A histidine at the end of a helix, just ahead of a short loop, marks this site on an exonuclease domain-containing protein from Virgibacillus. The binder is a nanobody (VHH). All structures and outcomes here are computed, and nothing is measured in the lab.

Target sequence: MFVSIDFETANEKRSSPCAVGIVIANETDIIDEYYSLIHPLAEFRSMNINIHGITPKQVEDAPTFAELWPKLYQYLSRM

Starting nanobody: EVQLVESGGGLVQAGGSLRLSCAASGFTISNYHATWYRQAPGKEREWVAAITYRGSPEYADSVKGRFTISRDNSKNTVYLQMNSLKPEDTAVYYCNVRSVRRYRLGDSYWGQGTQVTVSS

Co-folded model of the target and the binder:
């Protein structure tokens, strides 16, 4: 059983996450998926928007990573 | 059946105008953010304009002041008004919509694209 966690970032800095995806899989099947937008508290670069399509206004009401982490922790702990 | 269909592209002289439409069927766009992208031959896709589900627009620097994105939820359609067109605006234009949900797998749909060609 494997857990994959991938972030999209607003800019080149790793401290600028604007979305998270979690995939839980075994060797043959995807078992579960989780997605959330994240407020990065950082400026967006057009190059990043070109890749993932997430814009500043799309994340205005999204939780920051710190706000989201308790929910992610609960989600991952149930596994 | 879910579809997004772009229309309104064509050939236009530099300095001219075109209005692109992105019509949705099989779902209601009122809870979706929308983005126009473009891709010229041999170049990477780039975002052009975006509009939130509430109607707040955003623009790439290269098109600010020339392009206007809008939406009409009663017609289930997003628009891109393109004025003062330049040869570098020549591309296939794509519409994309993304669900506003925070904590669930977001749905994202793409149209097939409409060609815009700006001649000098």
């Amino acid at each position: 059983m494997f857990v994959s966690i991938d972030f999209e970032t607003a800019n080149e800095k790793r401290s600028s996450p604007c979305a998270v995806g979690i995939v839980i899989a075994n060797e043959t099947d995807i078992i579960d998926e989780y997605y959330s937008l994240i407020h990065p508290l950082a400026e967006f670069r057009s190059m990043n928007i070109n890749i993932h399509g997430i814009t500043p206004k799309q994340v205005e009401d999204a939780p920051t990573f710190a706000e989201l982490w308790p929910k992610l922790y609960q989600y991952l702990s149930r596994m | 059946e879910v579809q997004l269909v772009e229309s309104g592209g064509g050939l236009v002289q530099a300095g001219g105008s075109l209005r692109l439409s992105c019509a949705a069927s099989g779902f209601t766009i009122s809870n979706y953010h929308a983005t126009w992208y473009r891709q010229a031959p041999g170049k990477e896709r780039e975002w052009v304009a975006a509009i939130t589900y509430r109607g707040s627009p955003e623009y790439a620097d290269s098109v600010k002041g020339r392009f206007t994105i809008s939406r009409d939820n009663s017609k289930n359609t997003v628009y891109l008004q393109m004025n003062s067109l330049k040869p570098e605006d020549t591309a296939v234009y794509y519409c994309n919509v993304r669900s506003v949900r925070r904590y669930r797998l977001g749905d994202s749909y793409w149209g097939q694209g409409t060609q815009v060609t700006v001649s000098s």

Numbering runs sequentially along each chain rather than by an antibody scheme. Each trial is built on and compared with the reference, the best design so far.

## Trial 1: Arg54Thr, Tyr103Ile, Arg104Leu

Arg54Thr in CDR2 accompanies Tyr103Ile and Arg104Leu in CDR3. The starting nanobody has no reliable placement, so the old contacts are unknown. The variant ranks about level and is not kept. Its Ile103 rests against target Tyr34 and Tyr35, Leu104 grazes that same Tyr35, and Thr54 finds no consistent partner.

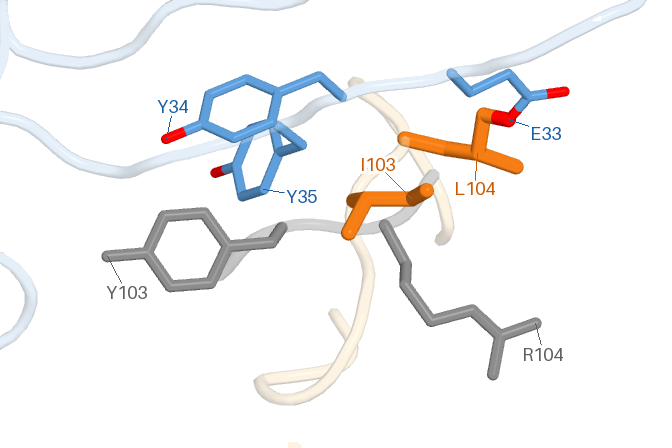
Tyr103Ile and Arg104Leu near target Glu33, Tyr34 and Tyr35, with the old binder overlaid on the new pose (old side chains gray, new orange, target blue). Only one of the repeated predictions is pictured each time, with dashes for its possible hydrogen bonds; the text follows the consensus of the predictions, so the two can differ.

## Trial 2: Leu105Arg

Leu105Arg puts a charge in CDR3, replacing a leucine whose contacts are likewise unknown. The design ranks higher and becomes the reference. Arg105 brushes Glu33 and Tyr35 on a target strand. A positive side chain may suit the nearby glutamate, though no salt bridge appears.

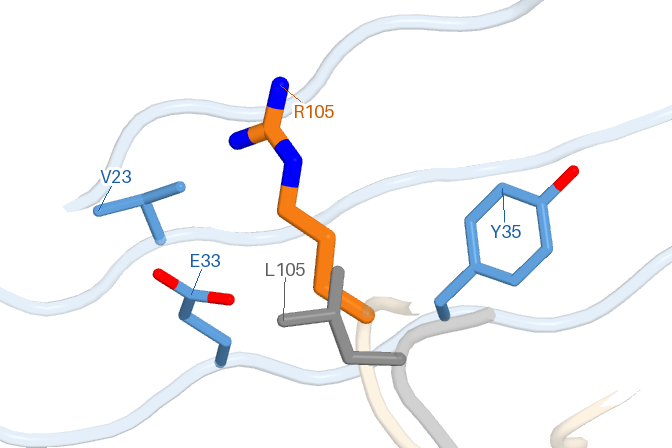
Leu105Arg with target Val23, Glu33 and Tyr35.

## Trial 3: Glu58Ser, Arg102His, Arg105Tyr

Glu58Ser shortens a CDR2 residue that hydrogen-bonds to target Thr55 and the backbone of Lys57, and lies against that lysine. Arg102His and Arg105Tyr replace light CDR3 contacts, the first with target Tyr35, Asp61 and Pro63, the second with target Glu33 and Tyr35. The result ranks far lower and cannot be placed reliably. Losing the glutamate's bonds is a plausible cause, but no substitution is isolated.

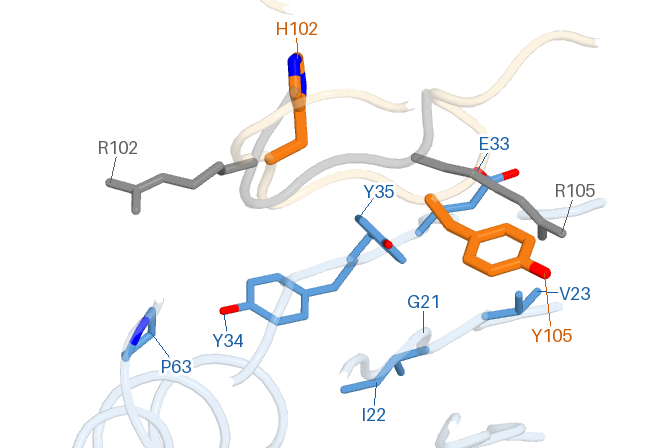
Arg102His and Arg105Tyr near target Glu33, Tyr34, Tyr35 and Pro63.

## Trial 4: Ala50Tyr

Ala50Tyr installs an aromatic ring in CDR2, where the alanine just reaches target Thr55. It ranks far lower, with no dependable pose. The ring probably needs more room than the target loop leaves.

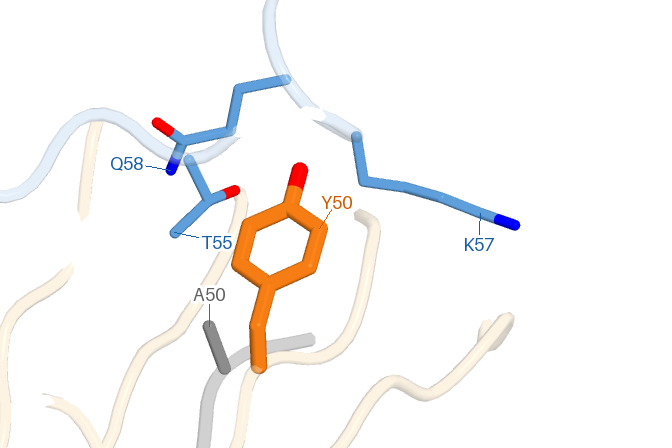
Ala50Tyr beside target Thr55, Lys57 and Gln58.

## Trial 5: Arg104Leu

Arg104Leu, now alone, replaces a CDR3 arginine that skims target Glu33 and Tyr35. This ranks lower. The leucine holds no lasting contact, although binder Tyr37 gains a hydrogen bond to the backbone of target Ile49. A polar side chain may be preferable beside the target's glutamate.

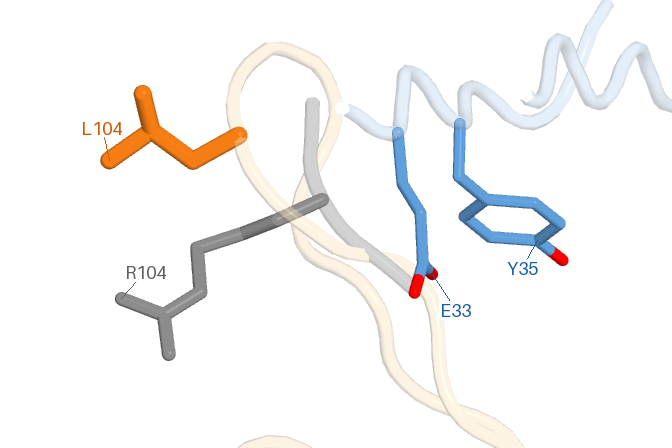
Arg104Leu with target Glu33 and Tyr35.

## Trial 6: Glu58Ile, Arg101Leu, Arg105Ser

Glu58Ile changes the CDR2 partner of target Thr55 and Lys57. In CDR3, Arg101Leu and Arg105Ser replace arginines that graze target Tyr35, the latter also Glu33. Together they rank far lower, and the placement becomes uncertain. Isoleucine cannot make the glutamate's side-chain hydrogen bonds, though losing the arginines could matter too.

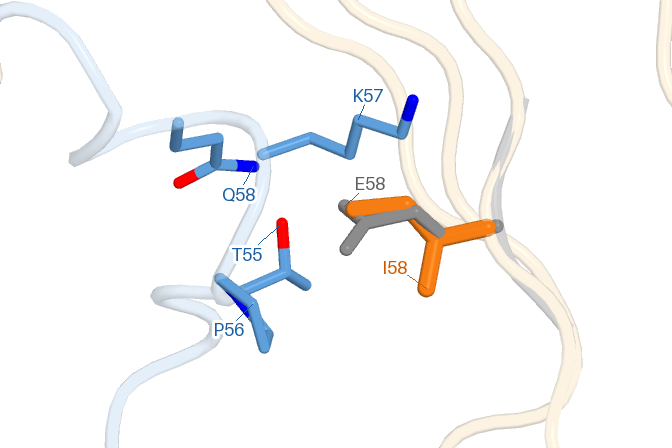
Glu58Ile near target Thr55, Lys57 and Gln58, with the variant overlaid on the earlier pose.

## Trial 7: Thr35Asn

Thr35Asn brings an amide into CDR1, where threonine lightly touches target Gly53 and Gln58. The variant probably ranks lower, and threonine stays. Asn35 hydrogen-bonds to target Gln58 and the Gly53 backbone, while binder Asp107 settles against target Tyr35. These added contacts do not explain the apparent drop.

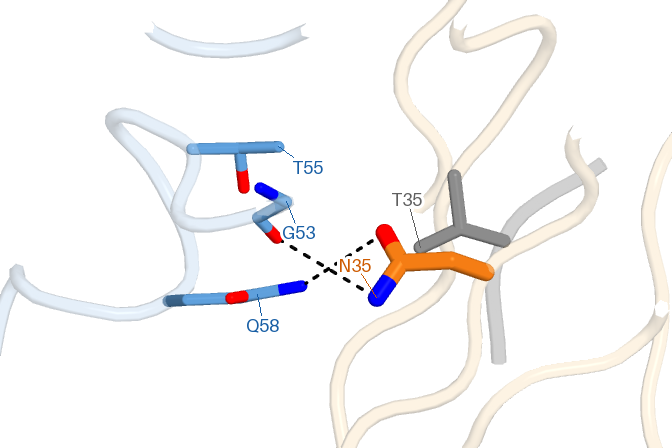
Thr35Asn among target Gly53, Thr55 and Gln58.

## Trial 8: Thr52Val

Thr52Val swaps a hydroxyl for a methyl on a CDR2 residue lying against target Lys57. It ranks below the reference. Val52 meets both Lys57 and Gln58 of the target, and binder Ser56 gains a hydrogen bond to the lysine. The polar surroundings may favor threonine, but the contacts show no clear cause.

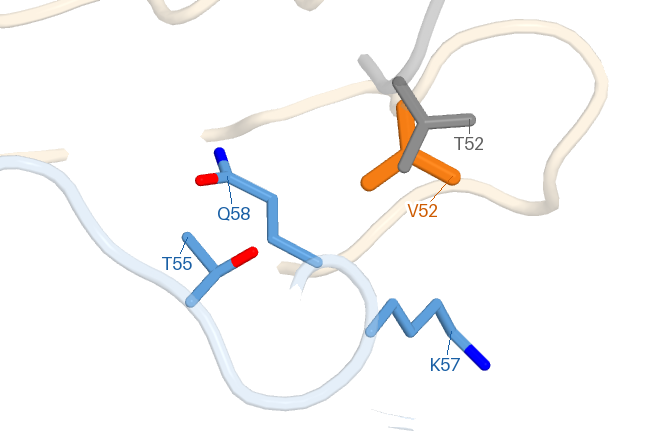
Thr52Val near target Thr55, Lys57 and Gln58.

## Trial 9: Ala50Ser

Ala50Ser adds a hydroxyl to the CDR2 alanine bordering target Thr55. The design ranks lower and has no trustworthy pose. Taken with the tyrosine result, this suggests the position needs something both small and nonpolar.

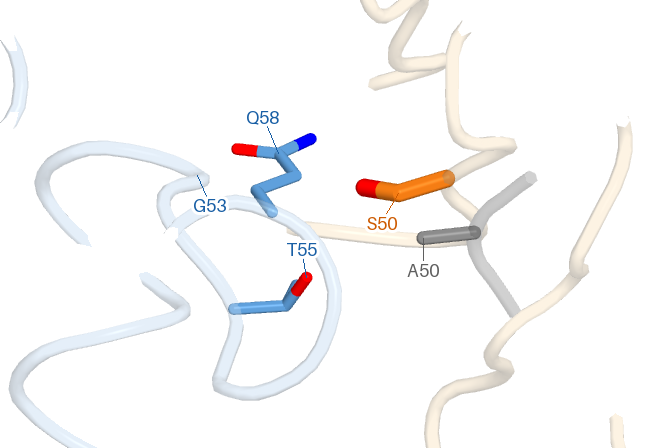
Ala50Ser with target Gly53, Thr55 and Gln58.

## Trial 10: Asn96Asp

Asn96Asp gives a negative charge to a CDR3 residue with no consistent target contact. It ranks higher and is carried forward as the reference. Asp96 just reaches target His52. Binder Thr35 now sits against target Gly53 and hydrogen-bonds to its backbone, and the binder's Ala34 backbone bonds to target Gln58. Binder Tyr37 no longer rests on target Asn50. The carboxylate may complement the histidine and help seat CDR1.

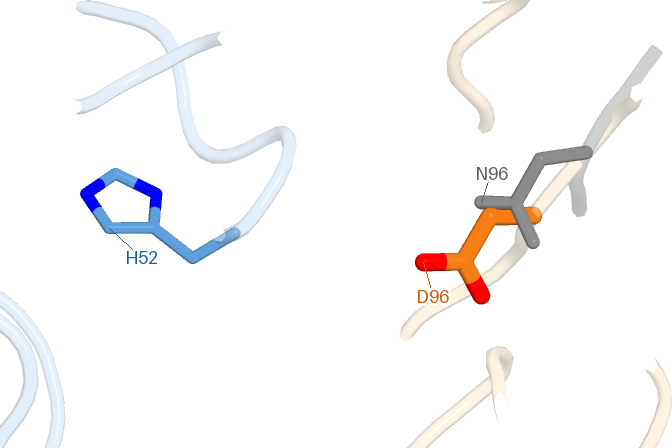
Asn96Asp beside target His52.

## Trial 11: Asp96Tyr

Asp96Tyr exchanges that carboxylate, at the edge of target His52, for a large ring. The ranking falls. Tyr96 still grazes the histidine, but binder Tyr37 and Arg98 lose hydrogen bonds to the backbones of target His52 and Gly53, gaining others to the target's Ile49 backbone and Tyr35, respectively. Binder Thr35 also loses its packing against target Gly53. The bulk seems to disturb the fit along the loop.

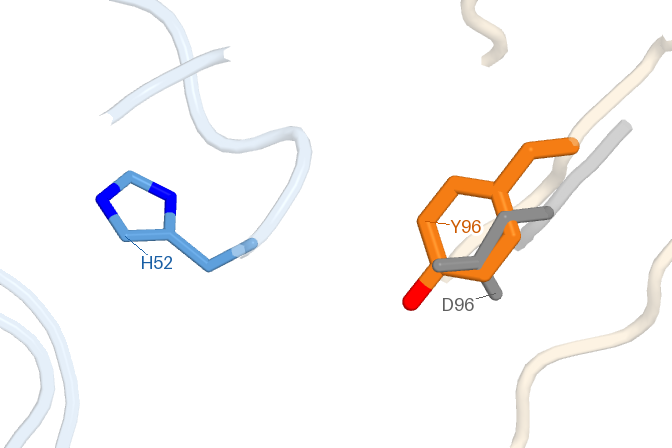
Asp96Tyr beside target His52.

## Trial 12: Thr28Ser, Ala34Ser, Arg104Asn

Thr28Ser and Ala34Ser in CDR1 join Arg104Asn in CDR3. Of the old residues, only Ala34 has a stable contact in this reference, a hydrogen bond from its backbone to target Gln58. The combination ranks higher, and all three enter the reference. Ser34 keeps that bond, Ser28 stays unengaged, and Asn104 makes a backbone-to-backbone hydrogen bond with target Glu33. Binder Arg102 moves near the like charge of target Lys71. Pairing with the target strand may help, but no single substitution can be credited.

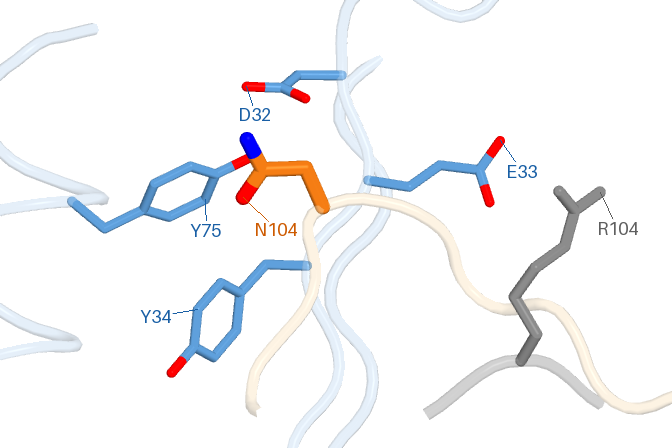
Arg104Asn near target Asp32, Glu33, Tyr34 and Tyr75, with the old binder overlaid on the new pose.

## Trial 13: Tyr103Phe

Tyr103Phe removes the hydroxyl from a CDR3 residue whose backbone pairs with that of target Tyr35. The ranking hardly moves, so tyrosine stays. Phe103 retains the bond and leans on target Tyr34 and Leu72, suggesting the hydroxyl is dispensable.

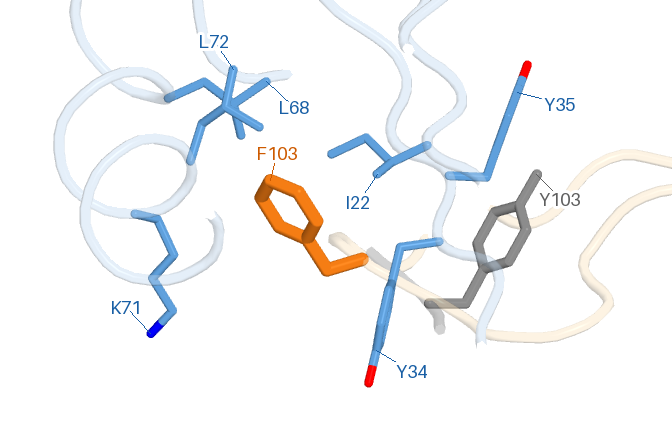
Tyr103Phe among target Tyr34, Tyr35, Leu68, Lys71 and Leu72.

## Trial 14: His33Asn, Arg98Ile, Tyr103Arg

His33Asn alters a CDR1 residue that lies against target Gln58 and hydrogen-bonds to its backbone. In CDR3, Arg98Ile replaces an arginine that covers target Gly53 and Ile54 and bonds to target Gln58 and the His52 and Gly53 backbones. Tyr103Arg changes the backbone partner of target Tyr35. This variant ranks far lower. Asn33 merely rests on target Gln58 and Ile98 on target Tyr35, while Arg103 keeps the pairing. The lost hydrogen bonds likely matter, though each substitution's share is unknown.

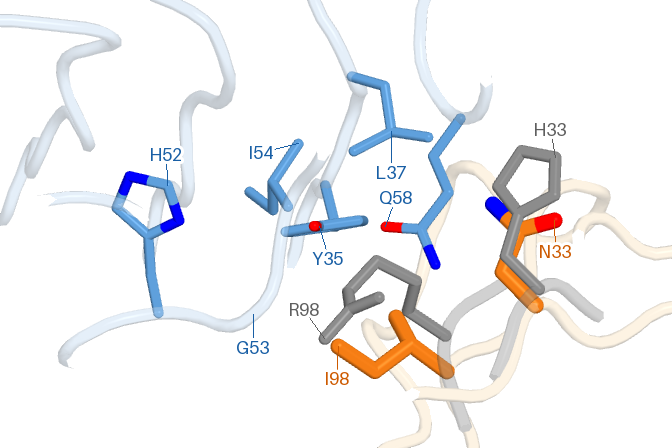
Arg98Ile and His33Asn with target Tyr35, His52, Gly53, Ile54 and Gln58.

## Trial 15: Arg105Lys

Arg105Lys preserves the positive charge where CDR3 brushes target Glu33 and Tyr35. The two designs rank about equally, and arginine is retained. Lys105 grazes only the glutamate, consistent with charge mattering more than shape here.

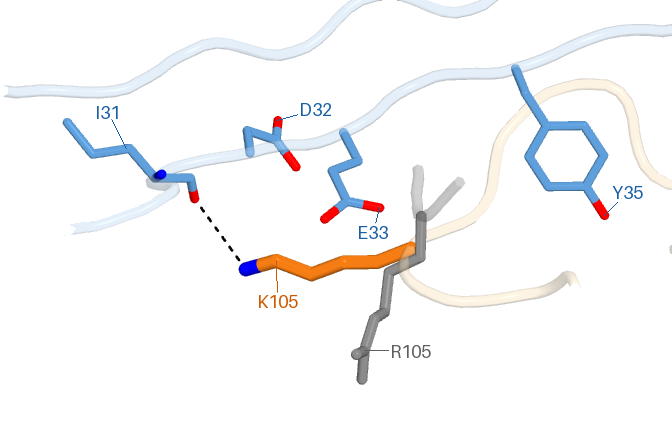
Arg105Lys near target Asp32, Glu33 and Tyr35.

## Trial 16: Glu58Pro

Glu58Pro alone replaces the CDR2 glutamate bonded to target Thr55 and the Lys57 backbone. It ranks far lower and yields no reliable placement. All three variants lacking this carboxylate fare alike, which points to its hydrogen bonds, although proline may also distort the binder's backbone.

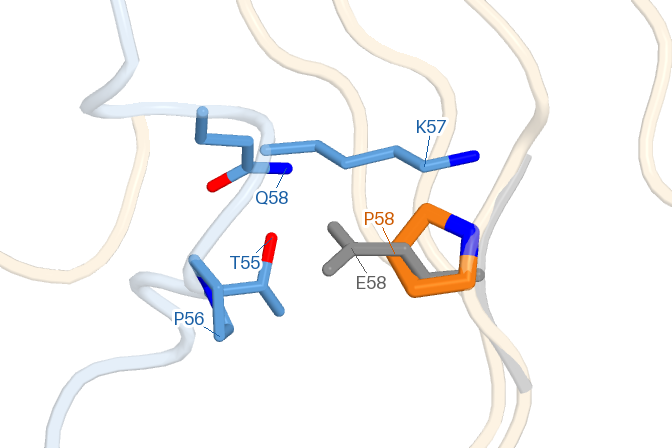
Glu58Pro near target Thr55, Lys57 and Gln58, with the variant overlaid on the earlier pose.

## Trial 17: His33Glu

His33Glu puts an acid in place of the CDR1 ring that rests on target Gln58 and bonds to its backbone. The design ranks far below the reference, its pose unresolved. If histidine donates to the backbone carbonyl, a charged glutamate could not take over and might be repelled.

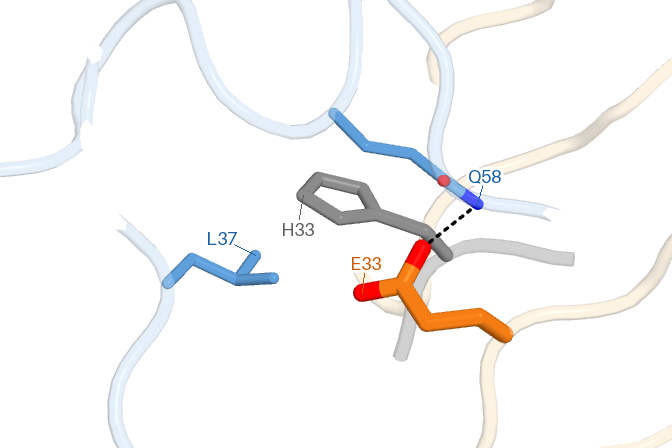
His33Glu with target Leu37 and Gln58.

## The best design and what the target favors

The trial 12 design is the best overall, carrying Thr28Ser, Ala34Ser, Asn96Asp, Arg104Asn and Leu105Arg. It ranks far higher than the start, and its predicted interface is moderately confident.

Final nanobody: EVQLVESGGGLVQAGGSLRLSCAASGFSISNYHSTWYRQAPGKEREWVAAITYRGSPEYADSVKGRFTISRDNSKNTVYLQMNSLKPEDTAVYYCDVRSVRRYNRGDSYWGQGTQVTVSS

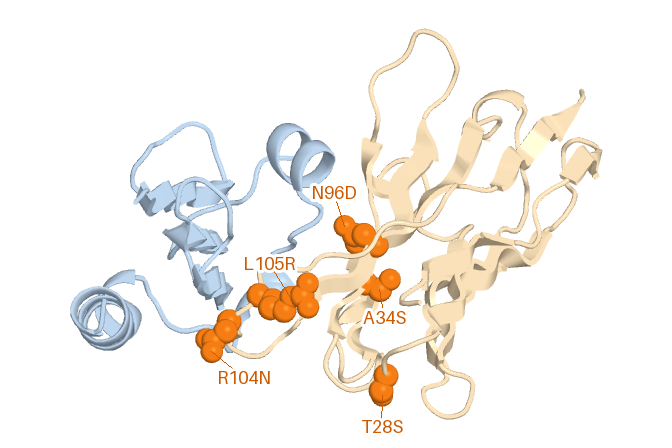
The whole final complex, with the target pale blue, the binder pale orange and side chains that differ from the start as orange spheres.

The predictions favor a hydrogen-bonding surface fitted to the target from His52 to Gln58. On the binder, that means a carboxylate at 58 for target Thr55 and Lys57, histidine at 33 for target Gln58, and probably arginine at 98 for the loop backbone. Compact binder residues support these: alanine at 50, aspartate at 96, and threonine at 52 and probably 35. Framework Tyr37, Arg45 and Trp47 also contact the loop or preceding helix, but are not varied.

Along the target strand from Glu33 to Tyr35, the predictions favor backbone pairing through binder positions 103 and 104, with tyrosine or phenylalanine at 103, perhaps a polar residue at 104, and a positive charge at 105. They disfavor bulk at binder positions 50 and 96, a hydroxyl at 50, an acid at 33, valine at 52 and loss of the glutamate at 58. Extra contacts alone do not ensure a higher rank.